Designing a minibinder for ribosome-binding factor A

The target is ribosome-binding factor A from Chloroflexota.

Target sequence: MYQRIDKINALLRQEISLIVAQEISDPRVSFTISVVNVETSRDLGLARVYVTDLGGAEHKMHAIEGLNSASNFIRRLLRKKINLKKIPALEFLDDNSIEEGALLSKKIDDLF

Starting binder: SEREKLLYLMIKAHRERHGKVESLKETDNGTLVVKFEDGLLYILKRPTKEDKETLRRIVRELQRQQ

The predicted pose of the binder on its target:
Amino acid sequence: MYQRIDKINALLRQEISLIVAQEISDPRVSFTISVVNVETSRDLGLARVYVTDLGGAEHKMHAIEGLNSASNFIRRLLRKKINLKKIPALEFLDDNSIEEGALLSKKIDDLF
Amino acid sequence: SEREKLLYLMIKAHRERHGKVESLKETDNGTLVVKFEDGLLYILKRPTKEDKETLRRIVRELQRQQ
Repeated sequence: MYQRIDKINALLRQEISLIVAQEISDPRVSFTISVVNVETSRDLGLARVYVTDLGGAEHKMHAIEGLNSASNFIRRLLRKKINLKKIPALEFLDDNSIEEGALLSKKIDDLF
Repeated sequence: SEREKLLYLMIKAHRERHGKVESLKETDNGTLVVKFEDGLLYILKRPTKEDKETLRRIVRELQRQQ
């Protein structure tokens, strides 16, 4: 049963990533994004979607807001693509675990 | 440039966690997508022409090293 949730998380990560790449036009969602992890509750009620973004701190906040404002749209597209009993509600969260640092964040801010 | 350096560092950081770079593709809307061995997608939205050339060069370089 653990393998089933892991498979659902991997499927959601892949399909959400494709939707973000292809279907999201909100200008707040810009520059670089990766969906690094998805954590779905066992009842399939909620999926926490962790994303990384190279924008500066303010830019990251706007990107997360843009993704969350699109969450119902993304969920609707997932229903068309995925054969699950229930498509979870989506909450997008910032994940800075891959490449964190004041210097890197400062360099991104200086570019924008 | 600093932008090129940041793109390189981020792709390398993703490779450390998600495995070898498998491919770089461009979607119909012009988005660039780098796929890693474990299936993770790194997405560059609204790339400039320079961004596209930079990312292609980075991916080609890293694939040669693998």

All structures and binding effects described here are computed predictions, and none has been measured in an experiment.

Round 1. We begin with E22L and K45F, taking the starting binder as the reference. Its Glu22, on the first strand, has no lasting target contact. Its loop residue Lys45 hydrogen-bonds to the backbone of the target's Val20, Ala21, Ile24 and Phe31, and lies against Val29 and Ser30. The pair is predicted to be very harmful. No reliable complex emerges, so we have no new contacts to explain why.

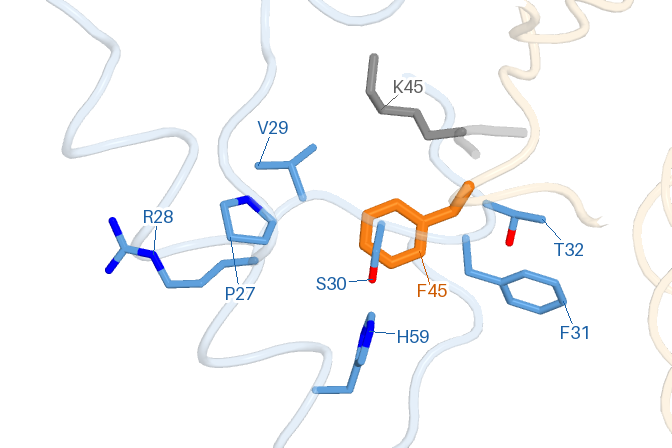
K45F laid onto the earlier design's pose near the target's Val29, Ser30 and Phe31, with the old side chain gray, the new one orange and target residues blue. In every panel, a dashed line is a polar contact in that particular model; only those that persist from model to model count as bonds in the text.

Round 2. Now K45F comes with M10A and Y42Q. Met10, on the binder's first helix, touches the target's Leu54 and Glu99, while Tyr42, on its third strand, rests against the target's Thr32. This combination is predicted to be strongly harmful. Again the binder's placement is uncertain. Both rounds share K45F, but neither tests it alone.

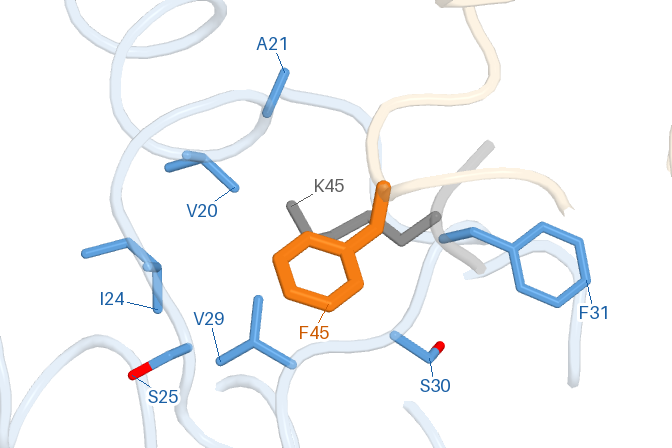
K45F with the target's Val20, Ala21, Ile24 and Phe31.

Round 3. Next come R17L, V33M and D51I. The binder's Arg17, on the first helix, hydrogen-bonds to the target's Ser97 and touches Ile98. Its Val33, on the second strand, grazes the target's Ala21, and its Asp51, on the second helix, grazes the target's Phe31. Together the substitutions are predicted to be very harmful. Leu17 keeps the Ile98 contact, Met33 settles against Ala21, and Ile51 finds no steady partner. Leucine's side chain cannot hydrogen-bond to Ser97, which may be part of the cost.

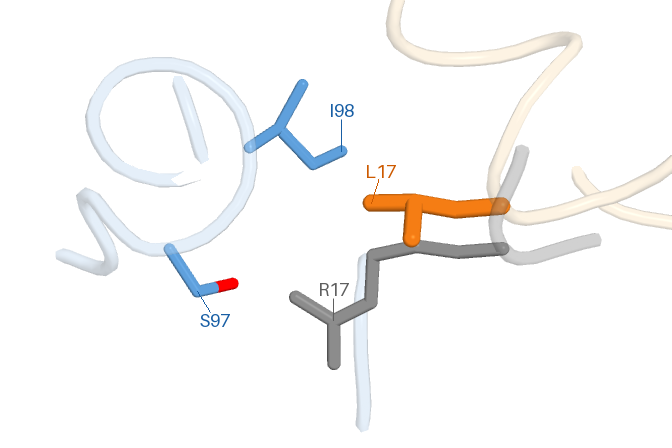
R17L beside the target's Ser97 and Ile98.

Round 4. K25W replaces a lysine on the binder's first strand that makes no consistent target contact. The substitution is predicted to be helpful, and we carry it into the reference. Trp25 only brushes the target's Leu18. Its ring may shelter that hydrophobic side chain or steady the binder's sheet, but so light a contact explains little.

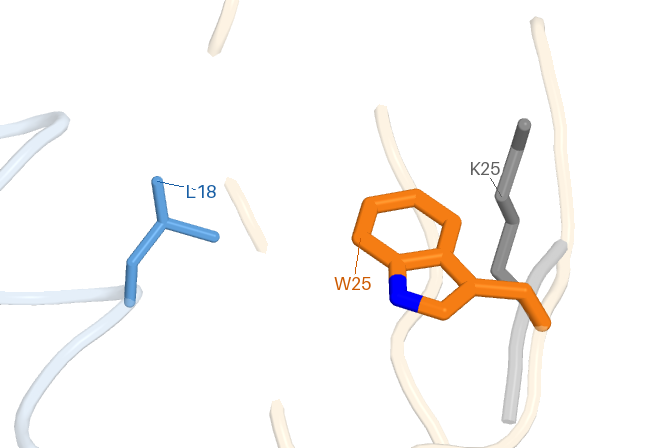
K25W near the target's Leu18.

Round 5. Here we have E16D, V33F and I43V. The binder's Glu16, on the first helix, has no regular partner, and its Val33 just reaches Ala21. Its Ile43, on the third strand, sits among the target's Ser17, Val20, Ala21 and Ile33, pairing backbones with the last. The set is predicted to be severely harmful.

The binder shifts: Phe33 meets the target's Leu18, Val43 loses Val20 and Ile33, and Asp16 stays unengaged. Despite new contacts elsewhere, the binder's Asn29 loses its hydrogen bonds to the target's Ala21 and Gln22. A larger side chain near a smaller one may reseat the sheet unfavorably.

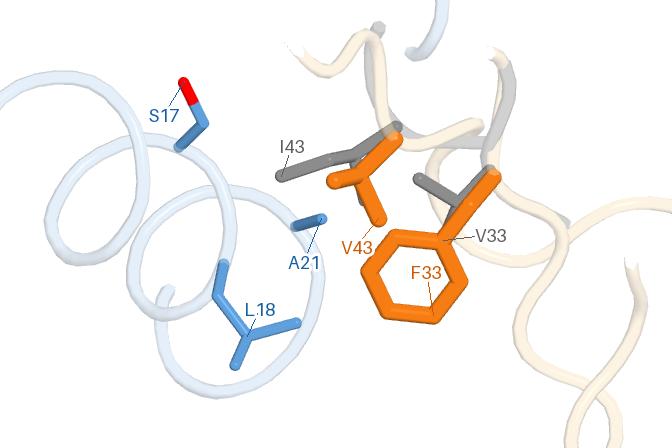
I43V and V33F, with the old binder laid onto the new pose, near the target's Ser17, Leu18 and Ala21.

Round 6. This round combines H14A, L41M and K45F. His14, on the binder's first helix, hydrogen-bonds to the target's Ser34. Leu41, on its third strand, lies against the target's Ser17 and Leu18, and Lys45 holds the backbone around Ala21. The trio is predicted to be harmless, with no real gain, so the reference stays. Ala14 loses the Ser34 bond, but Met41 makes one through its backbone, and Phe45 finds a largely hydrophobic patch. Gains and losses may cancel.

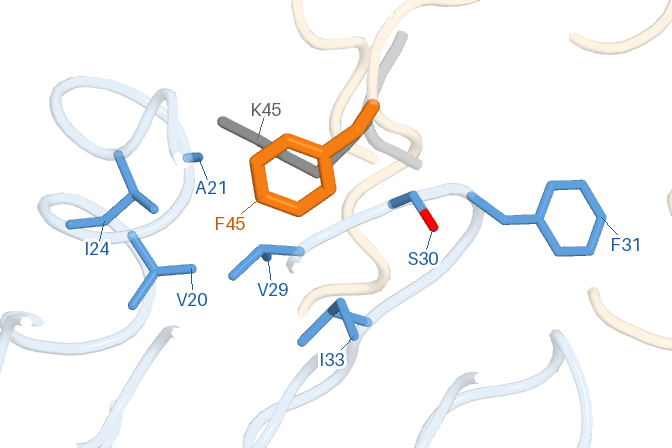
K45F among the target's Val20, Val29, Ser30 and Ile33.

Round 7. Now we see K45F alone, removing the amine that bonds to the backbone of the target's Val20, Ala21 and Ile24. It is predicted to be neutral and is not kept. Phe45 nestles against the target's Val20, Val29, Ser30 and Ile33, and the backbone bond to Phe31 survives. Hydrophobic contact seems to compensate for the lost hydrogen bonds. The first two outcomes may therefore reflect the accompanying substitutions or the absence of Trp25.

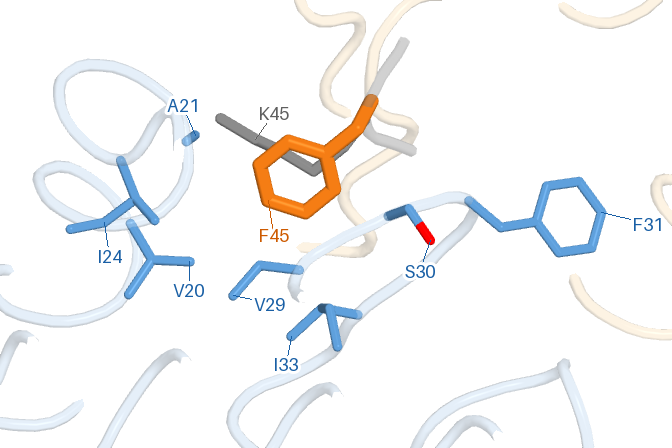
K45F with the target's Val20, Ile24, Val29 and Phe31.

Round 8. Y42D exchanges the binder's aromatic ring over the target's Thr32 for a short, charged side chain. This single substitution is predicted to be very harmful. Asp42 hydrogen-bonds to the target's Ser34 but leaves Thr32, and the binder's Asn29 and Lys45 both release Ala21. One new hydrogen bond probably cannot repay the lost ring and the cost of stripping water from a carboxylate.

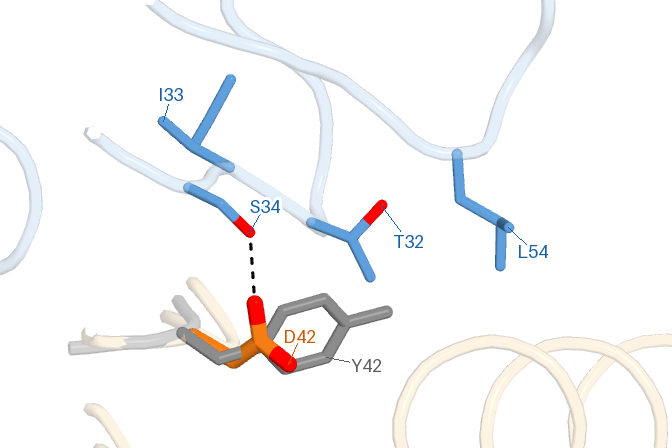
Y42D near the target's Thr32, Ser34 and Leu54.

Round 9. We turn to M10A, L40V and L41M. The binder's Met10 touches the target's Leu54, while its third-strand residues Leu40 and Leu41 touch Val36 and the Ser17–Leu18 pair, respectively. The combination is predicted to be helpful and becomes the reference.

Ala10 still reaches Leu54, and Val40 now meets the target's Arg13, although the binder's Asp38 loses its salt bridge to that arginine. Met41 keeps its neighbors and adds a backbone bond to Ser34. Valine favors strands and methionine is flexible, so this strand may fit better, but we cannot divide the credit.

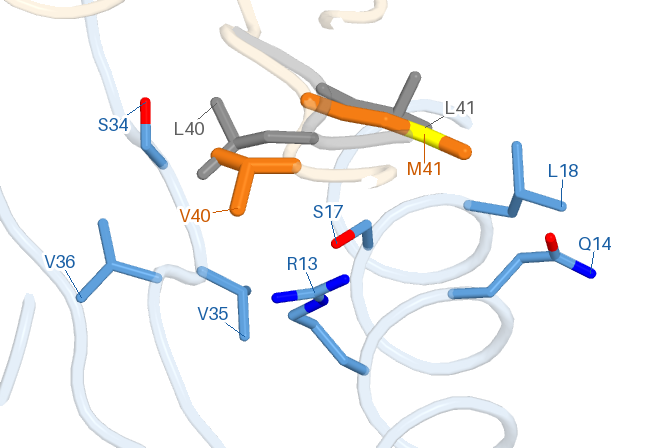
L41M and L40V near the target's Arg13, Ser17, Leu18, Ser34 and Val36.

Round 10. The substitutions are A13F and I43M. Ala13, on the binder's first helix, has no stable contact, while Ile43 occupies the pocket formed by the target's Ser17, Val20, Ala21 and Ile33. The pair is predicted to be harmful. Yet Met43 keeps those partners, and Phe13 gains the target's Glu100 and Leu104. The binder's Met41 loses its Ser34 bond, but the contacts offer no clear explanation.

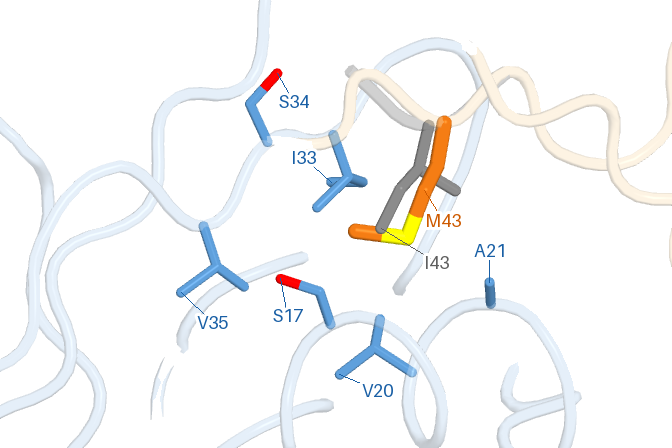
I43M among the target's Ser17, Val20, Ala21 and Ile33.

Round 11. I43N puts a polar amide in place of the binder's isoleucine in that same pocket. On its own, it is predicted to be strongly harmful. Asn43 keeps the target's Ala21 and Ile33, including the backbone pairing, but loses Ser17 and Val20. This mostly nonpolar site probably offers an amide little in return for the water it gives up.

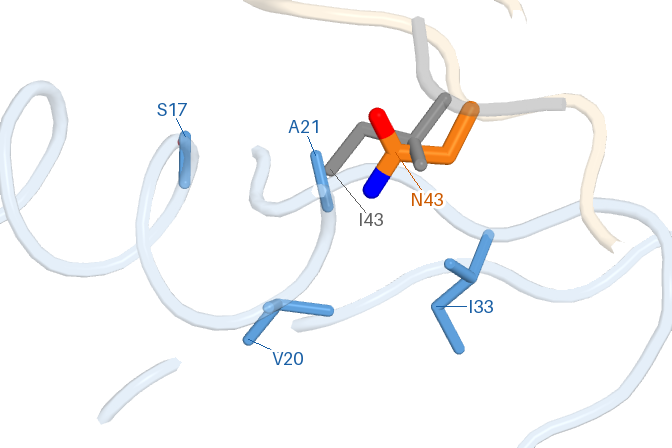
I43N with the target's Ser17, Val20, Ala21 and Ile33.

Round 12. M41F, L44Q and K45R run along the binder's third strand into the loop. Met41 touches the target's Ser17 and Leu18, Leu44 touches Phe31, and Lys45 bonds to the backbone of Val20, Ala21, Ile24 and Phe31. The prediction is that they are very harmful together.

Phe41 adds the target's Gln14, while Gln44 trades Phe31 for Thr32. Arg45 bonds to Ile24 and Val29, giving up Val20 and Ala21, and the binder's Arg46 loses its own bond to Val29. Removing leucine from an aromatic neighbor may contribute, though no substitution is isolated.

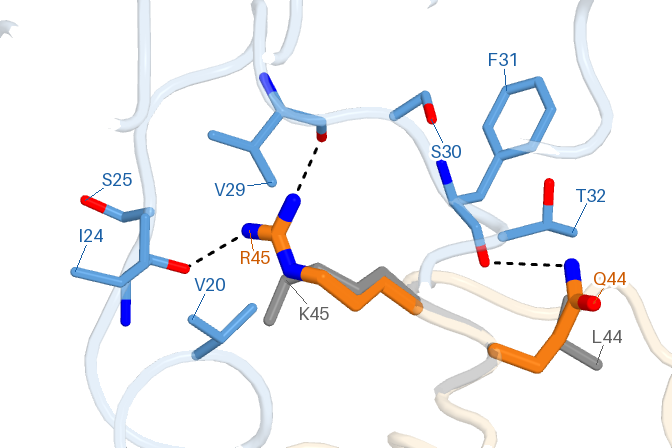
K45R and L44Q near the target's Ile24, Val29, Phe31 and Thr32.

Round 13. Consider V21I and T31N. The binder's Val21, in a loop, has no persistent target contact. Its Thr31, on the second strand, touches the target's Ala21 and hydrogen-bonds to its backbone. These substitutions are predicted to be helpful, and both join the reference. Asn31 keeps that bond and Ile21 remains unengaged, while the binder's Asn29, Met41 and Lys45 each lose a hydrogen bond. The contacts do not explain the gain, which might arise within the binder's own fold.

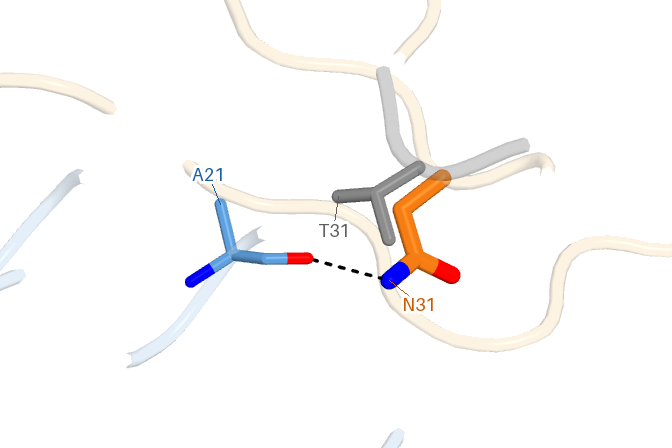
T31N beside the target's Ala21.

Round 14. R3Y is paired with I43V. Arg3, on the binder's first helix, lies against the target's Phe31, and Ile43 fills the pocket by Val20. The result is predicted to be severely harmful. Tyr3 only skims the target's Leu111, the binder's Leu6 also leaves Phe31, and Val43 loses the target's Ser17 and Val20. Uncovering Phe31 may matter, perhaps compounded by the looser pocket.

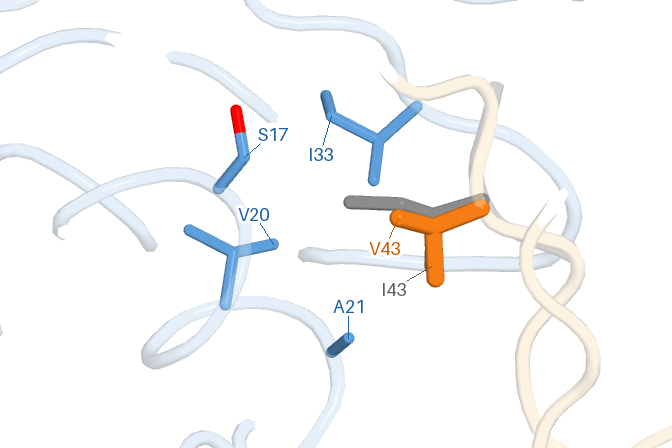
I43V with the target's Ser17, Val20, Ala21 and Ile33.

Round 15. N29M, K45N and R46F all fall in binder loops. Asn29 bonds to the backbone of the target's Gln22, Lys45 bonds to that of Val20, Ile24 and Phe31, and Arg46 lightly contacts Ser25, Asp26 and Pro27. This set is predicted to be harmful.

Met29 lies along the target's Gln22, Glu23 and Ser25, and Phe46 meets Ser25 and Ser30. Asn45 bonds to Val29 and Phe31 but no longer reaches Val20 or Ile24. The hydrophobic newcomers may suit this polar surface poorly, and asparagine may be too short to replace lysine.

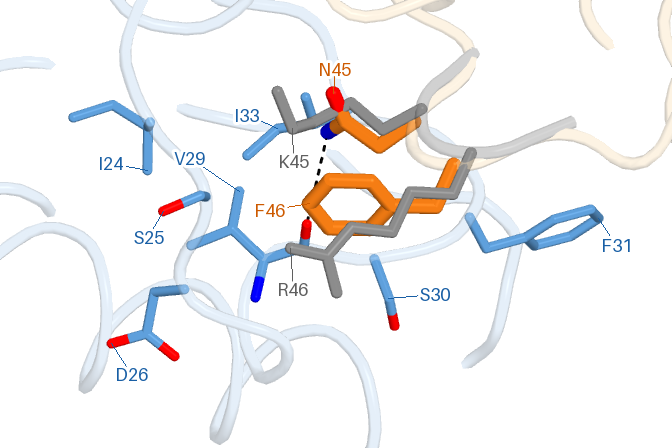
K45N and R46F near the target's Ile24, Ser25, Val29 and Ser30.

Round 16. Y42F accompanies I43V. The binder's Tyr42 covers the target's Thr32, next to Ile43 in its pocket. The pair is predicted to be harmless, though no better, and is not adopted. Phe42 keeps Thr32, suggesting that the ring matters more than the hydroxyl. Val43 retains only the target's Ala21 and the backbone bond to Ile33, while the binder's Leu7 gains Phe31. Valine is thus tolerable in this setting, so it cannot simply be blamed for rounds 5 and 14.

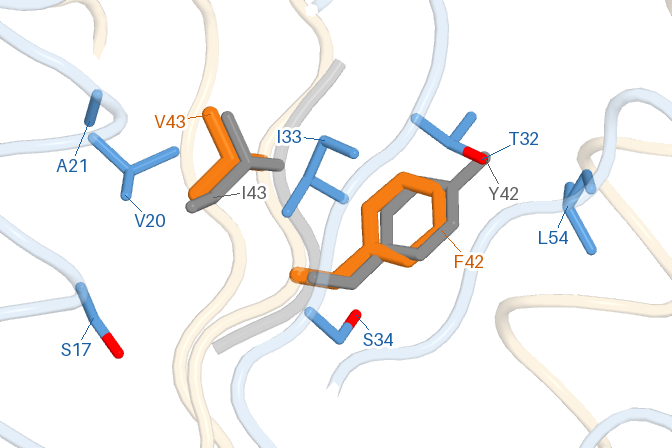
I43V and Y42F near the target's Ala21, Thr32 and Ile33.

The best design is the reference from round 13, carrying M10A, V21I, K25W, T31N, L40V and L41M. It is predicted to be far better than the starting binder, with a confidently modelled interface.

Final binder: SEREKLLYLAIKAHRERHGKIESLWETDNGNLVVKFEDGVMYILKRPTKEDKETLRRIVRELQRQQ

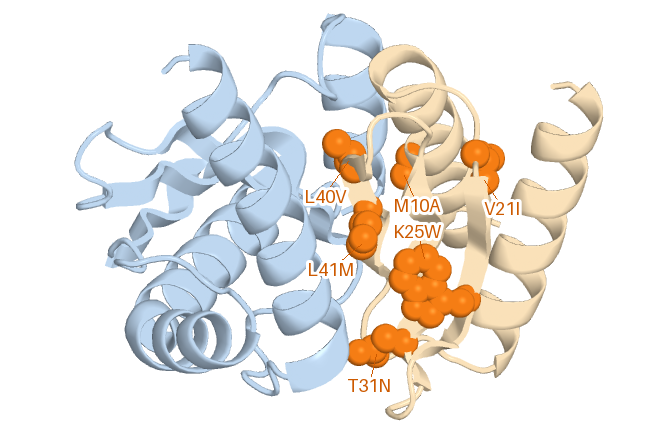
The final complex, with the target pale blue, the binder pale orange and side chains that differ from the start as orange spheres.

So what does this target want? The predictions favor a binder strand that pairs with the target's backbone at Ile33 and Phe31. Binder position 43 wants a hydrophobic side chain for the pocket by Val20 and Ala21, with isoleucine the best supported. Position 42 favors an aromatic ring over Thr32. Position 45 accepts either lysine, which reaches backbone carbonyls, or phenylalanine, which covers nearby hydrophobic residues.

Other preferences rest on grouped substitutions and are less certain. The favored binder has Val40 and Met41 against the target's helix, Asn29 and Asn31 bonding to that helix's end, Arg3 and Leu44 against the target's Phe31, and Arg17 reaching Ser97. The binder's Trp25 is predicted to help by itself, despite its marginal contact.

The clearest things to avoid, by these predictions, are a short charged residue at binder position 42 and a polar amide at 43. Extra bulk also deserves caution, since several variants add contacts and still fare worse.